# Tuning a nanobody against CcmA

The target is CcmA, a cell shape determination protein from Burkholderiales. The nanobody's site on it consists mostly of β-strands, with a few loop residues.

Target sequence, possibly a single domain: MNDQKDMSKENSIFIGEGVVFKGSIKAPNQAIISGKFDGELDARDVLIGASGVVTGKTTAQFVDVKGELNESVISRELLIVRGTGRVRGTVTYGEIEIERGGQVKGDMIQR

Starting nanobody: DVQLVESGGGLVQAGGSLRLSCAASGFTFSSYDMYWGRQAPGKGREWVSDISYDGGETYYASSVKGRFTISRDNAKNTLYLQMNNLKPEDTALYYCVKMNGANGVYTNSVWGQGTQVTVSS

Structure prediction before any mutation:
């Protein structure tokens, strides 16, 4: 029995807890990171789960951080740092929301 | 007036070492986290390394980890960056930054003028 393809997963990637990835990813839709990612990450939406650790250069329209985001982020529309979120480095955004408990250490650049 | 004065830059061959210093005055140095940034010609600012106010916690960009060591001497109001195994891509103006912040948000408030590091191949 074939289910209809879930179009919400097209052009998207999920890196699960326990996965270690080093490299470059371009995901035109979503990148959901709950493992360790080291490198360049380019997506429309980047969601970093509570166990996720992303280091390097992240570029997106929307970034939502429950875990760690290090080194460089460019979130052209909105960067949300959740209460468990930790962002460090060069942080560029259109708008930023930081929930109580969230932390940002960095060069914060609003564009 | 808060002042941050960097020194120790220069021209060095690849594989060489330099030690940068940042002399701080005009504020209680031991109360503030500090960081080193750099900017190469034609490129945006890069966060290189940071250190907590008491020196107990340090962080490094992946491009420098294992080669650079940040430290501070709170008695001398001085921030340091020991740079080993230098590469041409480390060529940049290096500047120290005093961070201000509260409630989990710590960002730059005062910048030094920088010290130039040039690494020849």
């Amino acid at each position: 029995m074939n289910d209809q393809k879930d179009m919400s997963k097209e052009n998207s990637i999920f890196i699960g807890e326990g996965v270690v990835f080093k490299g470059s990813i371009k995901a035109p839709n979503q990148a959901i990171i709950s493992g360790k990612f080291d490198g360049e990450l380019d997506a429309r939406d980047v969601l970093i789960g509570a166990s996720g650790v992303v280091t390097g250069k992240t570029t997106a329209q929307f970034v939502d951080v429950k875990g760690e985001l290090n080194e460089s982020v460019i979130s052209r529309e909105l960067l949300i740092v959740r209460g468990t979120g930790r962002v460090r480095g060069t942080v560029t955004y259109g708008e930023i929301e930081i929930e109580r408990g969230g932390q940002v250490k960095g060069d914060m650049i609003q564009r | 007036d808060v002042q941050l004065v960097e020194s120790g830059g220069g021209l060095v061959q690849a594989g060489g070492s330099l030690r940068l210093s940042c002399a701080a005055s005009g504020f209680t140095f031991s109360s503030y986290d500090m960081y080193w940034g750099r900017q190469a010609p034609g490129k945006g600012r890069e966060w290189v390394s940071d250190i907590s106010y008491d020196g107990g916690e340090t962080y490094y960009a992946s491009s420098v980890k294992g080669r650079f060591t940040i430290s501070r001497d709170n008695a001398k109001n001085t921030l340091y960056l020991q740079m080993n195994n230098l590469k041409p891509e480390d060529t940049a103006l290096y500047y120290c930054v005093k961070m201000n912040g509260a409630n989990g948000v710590y960002t730059n408030s005062v910048w030094g003028q920088g010290t130039q590091v040039t690494v020849s191949s």

Numbering runs sequentially along each chain and follows no antibody scheme. All structures and outcomes here are computed predictions, plausible but untested by experiment.

Initially, the binder's CDR3 loop pairs with the backbone of target V104 and G106. Binder D33, R45 and D50 form salt bridges with target K105, D107 and R88, respectively, while binder W47 and Y59 rest against that same arginine.

## Trial 1: T107Y

What does tyrosine do in place of CDR3's T107? Predicted binding is weaker. Threonine hydrogen-bonds to the backbone of target G106 and lies against target M108, whereas tyrosine only grazes them. The ring probably cannot fit so near the strand.

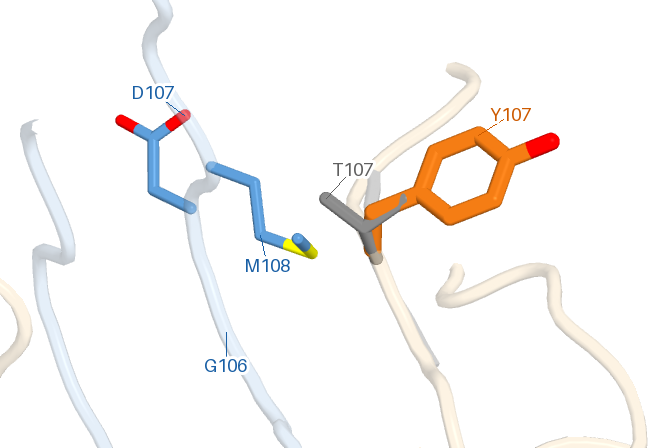
T107Y, with the old side chain gray, the new one orange, and target G106, D107 and M108 blue. These views use one predicted model apiece and draw its polar contacts as dashes; the text counts only contacts that most of the models share.

## Trial 2: Y35I+D50R

How does isoleucine in CDR1 fare together with arginine in CDR2? The pair ranks far lower. Binder Y35 only brushes target D107, but D50 forms a salt bridge with target R88. The variant cannot be placed reliably. Repulsion between the arginines is plausible, though neither swap is tested alone.

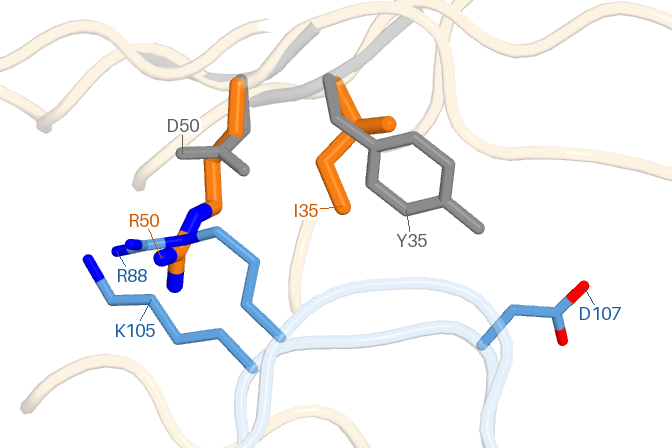
Y35I+D50R laid onto the earlier design's pose, with target R88, K105 and D107.

## Trial 3: N103Y

Does exchanging CDR3's N103 for tyrosine matter? Predicted binding is essentially unchanged. Either side chain scarcely reaches target G102, so the extra surface apparently goes unused.

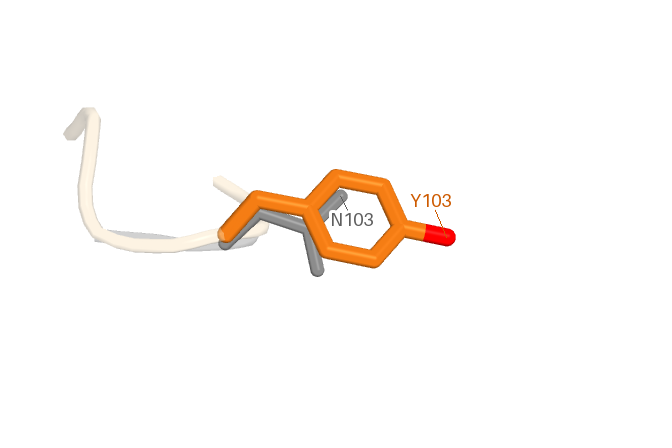
N103Y, with no target residue near enough to draw.

## Trial 4: N108S

What follows from shortening CDR3's N108 to serine? Predicted binding is improved, and this design becomes the current lead. Asparagine merely skims target G106, D107 and M108. Serine hydrogen-bonds to the backbone of target G106 through its own backbone and its hydroxyl. The smaller residue likely lets the loop settle closer and extend its strand pairing.

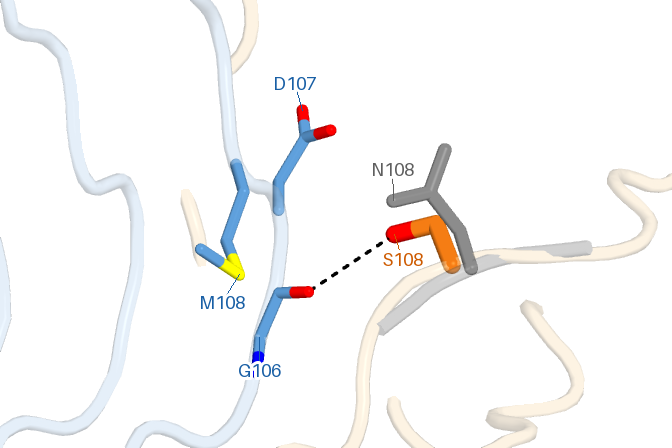
N108S beside target G106, D107 and M108.

## Trial 5: Y35K

What does a positive charge at CDR1's position 35 do? The design ranks about level with the current lead, which stays. Tyrosine rests on target G106, while lysine forms a salt bridge with target D107. Binder K65 also pairs with target D38, but binder R45 and D50 lose their salt bridges, so the changes may cancel.

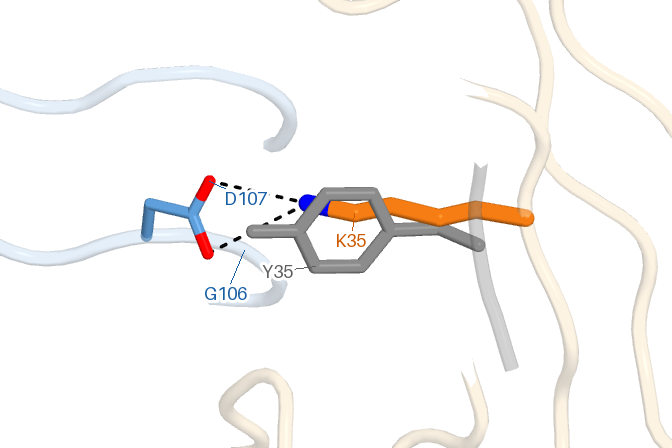
Y35K near target G106 and D107.

## Trial 6: D50W

How does tryptophan suit CDR2's position 50? It brings a large predicted loss. Aspartate lies against target R88 and complements its charge; with tryptophan, no dependable binding arrangement emerges. The bulky ring may crowd this spot.

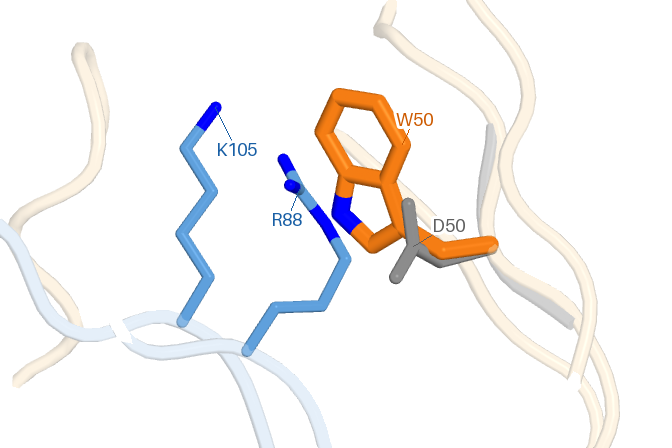
W50 from the D50W swap, overlaid on the earlier design's pose beside target R88 and K105.

## Trial 7: Y106M

What happens when methionine replaces CDR3's Y106? Predicted binding stays about the same, and the swap is not kept. The backbone hydrogen bonds to target V104 and G106 persist, and methionine lies along target K105. The pairing evidently does not require an aromatic ring.

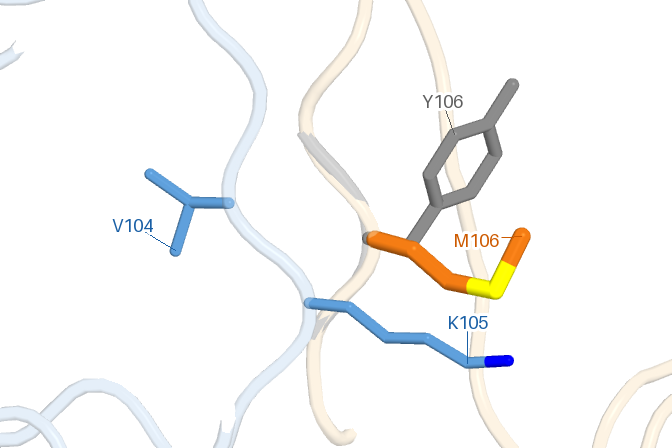
Y106M with target V104 and K105.

## Trial 8: T107I

How does isoleucine, branched like threonine but nonpolar, do at binder position 107? It ranks lower. Packing against target M108 survives, but threonine's hydrogen bonds to the backbone of target G106 and M108 disappear, and binder V105 loses contact with target M108. Alongside T107Y, this suggests that a small hydroxyl-bearing residue suits the exposed backbone.

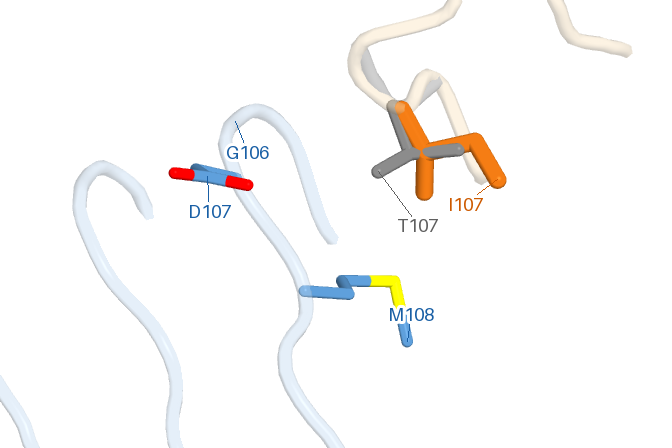
T107I next to target G106, D107 and M108.

## Trial 9: Y106D

What about aspartate at CDR3's position 106? Predicted binding is much weaker. Tyrosine's backbone pairs with target V104 and G106, while the variant has no trustworthy placement. Although target K105 offers an opposite charge nearby, stripping water from a carboxylate beside paired strands may cost too much.

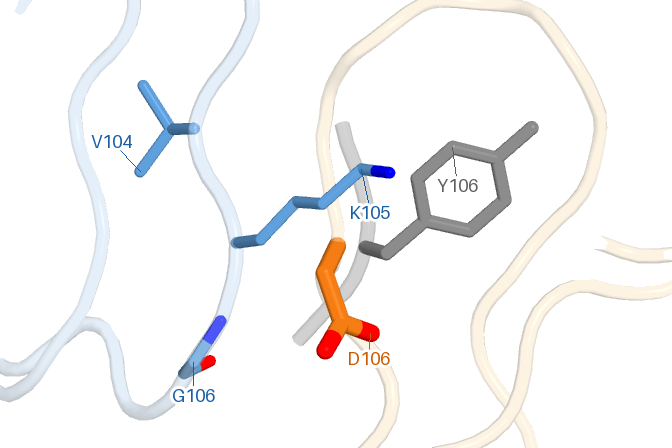
Y106D with target V104, K105 and G106.

## Trial 10: Y59Q

How does glutamine compare with CDR2's Y59? Predicted binding is reduced. Each rests against target R88, so the contacts alone do not explain the difference. An aromatic face may simply suit arginine's flat, charged end better than a flexible amide does.

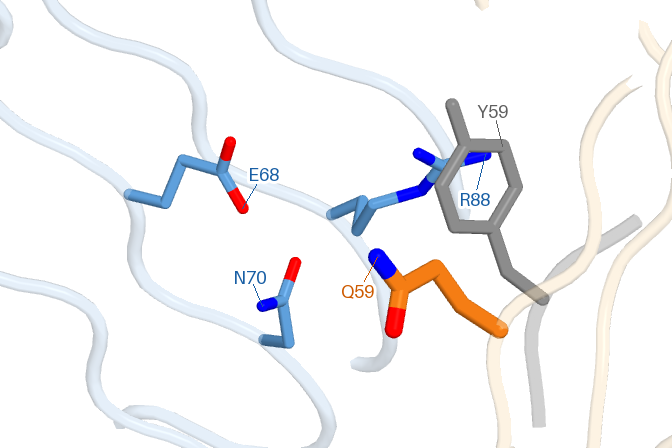
Y59Q near target E68, N70 and R88.

## Trial 11: Y35K+M99W

What if lysine at binder position 35 comes with tryptophan in CDR3? The combination ranks lower. K35 again pairs with target D107, and W99 covers target G106 as well as K105, which methionine already touches. However, binder R45 loses its salt bridge, and binder W47 and T107 lose hydrogen bonds to target T90 and G106, respectively. Since Y35K alone is neutral, tryptophan is the likely cause, by itself or in combination.

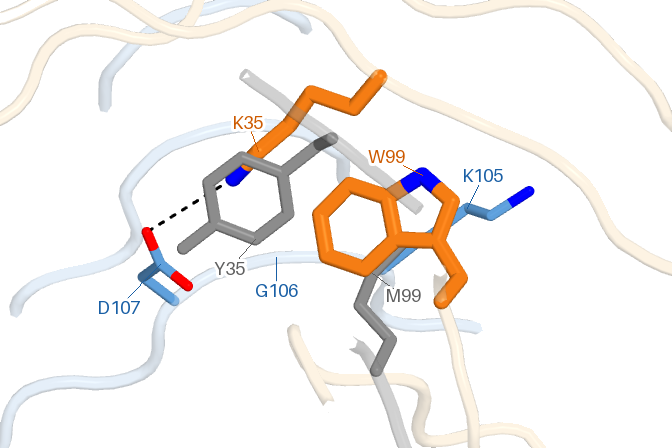
Y35K+M99W beside target K105, G106 and D107.

## Trial 12: V105L

What comes of lengthening CDR3's V105 to leucine? The result is a predicted loss. Valine sits against target I98 and M108; leucine keeps the former but trades the latter for target V104. Binder T107 also loses its hydrogen bonds to the target backbone, suggesting that the added bulk nudges the loop.

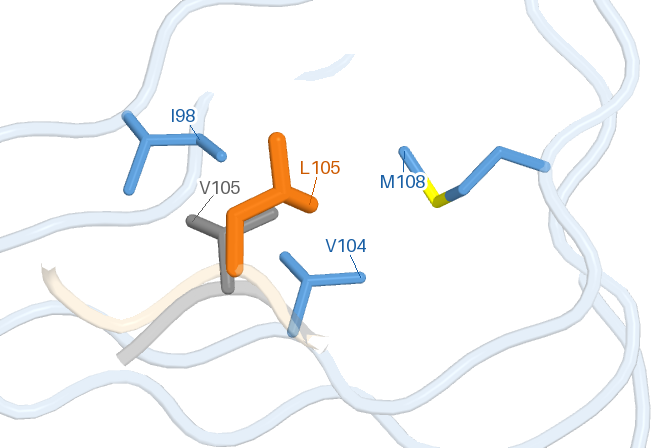
V105L among target I98, V104 and M108.

## Trial 13: D50T

How does small, neutral threonine serve at binder position 50? It ranks far below the current lead. Aspartate offers target R88 packing and a salt bridge, whereas threonine yields no convincing complex. Bulk is an unlikely explanation here; perhaps this short side chain supplies neither charge nor sufficient reach.

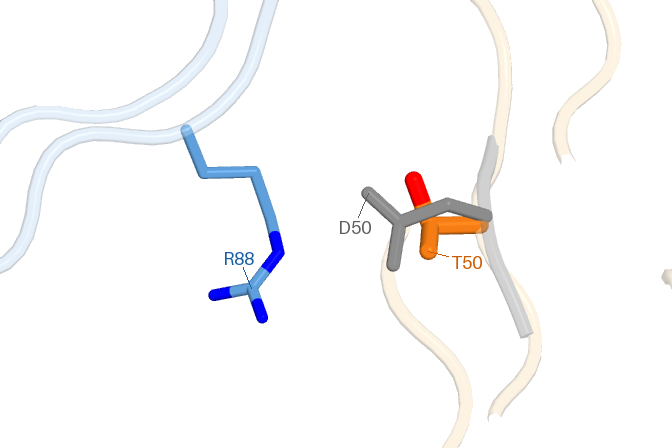
D50T superimposed on the earlier design's pose, with target R88.

## Trial 14: Y59W+Y106F

What happens with tryptophan at CDR2's position 59 and phenylalanine at CDR3's position 106? Predicted binding is stronger, and both swaps join N108S in the current lead. W59 stays against target R88 and adds a hydrogen bond to target E68. F106 preserves the backbone pairing and lies along target K105.

Elsewhere, binder D33 and K65 gain salt bridges to target R88 and D38, and binder Y35 hydrogen-bonds to target D107. Binder R45 loses its salt bridge, while binder W47 and T107 give up hydrogen bonds to target T90 and G106. Neither swap can be credited separately.

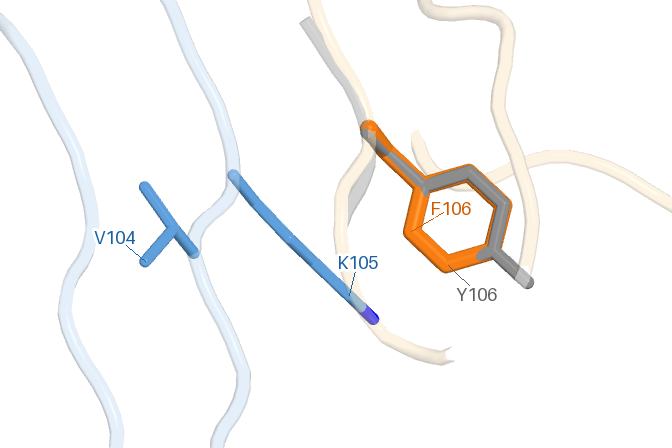
Y106F with target V104 and K105.

## Trial 15: W59H

How does histidine's smaller ring do at binder position 59? It ranks lower. Histidine still touches target R88 and even hydrogen-bonds to it, but the bond to target E68 goes, as does binder D33's salt bridge with the arginine. Together with Y59Q, this points to a preference for a broad aromatic surface.

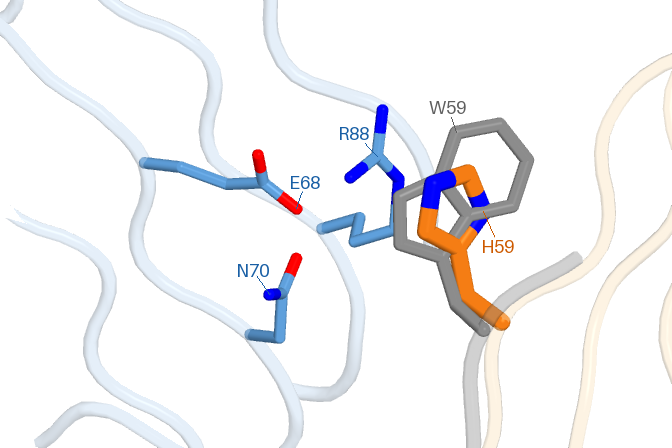
W59H beside target E68, N70 and R88.

## Trial 16: D50L

What does leucine do at CDR2's position 50? It gives a predicted gain and is kept. The salt bridge to target R88 gives way to packing by L50 and binder W47, although binder D33 loses its bridge to that arginine and binder W59 its bond to target E68.

Leucine may fit against the arginine where threonine is too short, tryptophan too large and another arginine repelled. Those swaps were made before Y59W+Y106F, however, so the changed surroundings could also matter.

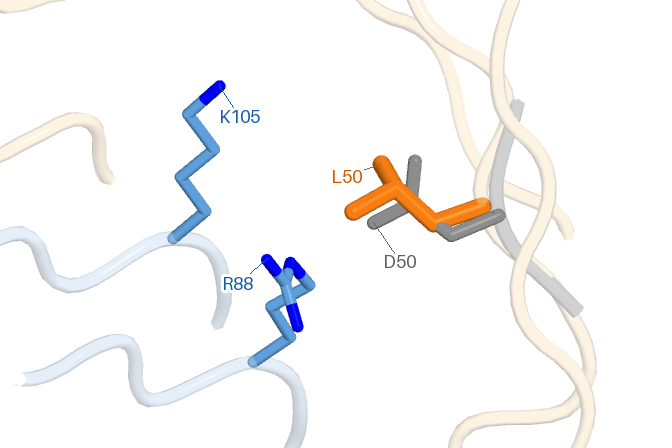
D50L near target R88 and K105.

## What this target wants

The best design, D50L+Y59W+Y106F+N108S, ranks far above the start, and its interface is predicted with confidence.

Final sequence: DVQLVESGGGLVQAGGSLRLSCAASGFTFSSYDMYWGRQAPGKGREWVSLISYDGGETWYASSVKGRFTISRDNAKNTLYLQMNNLKPEDTALYYCVKMNGANGVFTSSVWGQGTQVTVSS

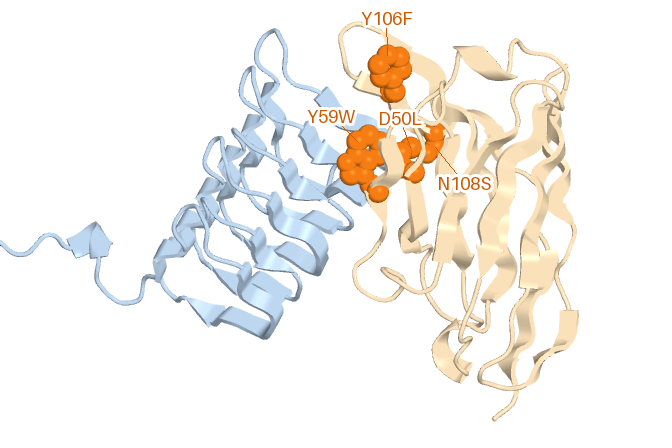
The final complex, with the target pale blue, the binder pale orange and the side chains changed from the start as orange spheres.

The predictions favor a CDR3 whose backbone, at positions 104, 106 and 108, pairs with target V104 and G106. That loop does best with serine at 108, threonine at 107 and valine at 105, the latter two resting on target M108. Binder position 106 accepts sizeable uncharged side chains: phenylalanine, tyrosine or methionine.

Around target R88, the predictions favor nonpolar and aromatic cover from binder W47, L50 and W59. Polar contacts complete the modelled interface: binder D33 with target K105, binder Y35 with target D107, and binder S62 and K65 with target D38.

On the binder, they argue against extra bulk at 105, 107 and probably 99, aspartate at 106, glutamine or histidine at 59, and tryptophan, threonine or probably arginine at 50. An added salt bridge need not bring a predicted gain, since it can displace others, and a charged target residue can be served well by packing.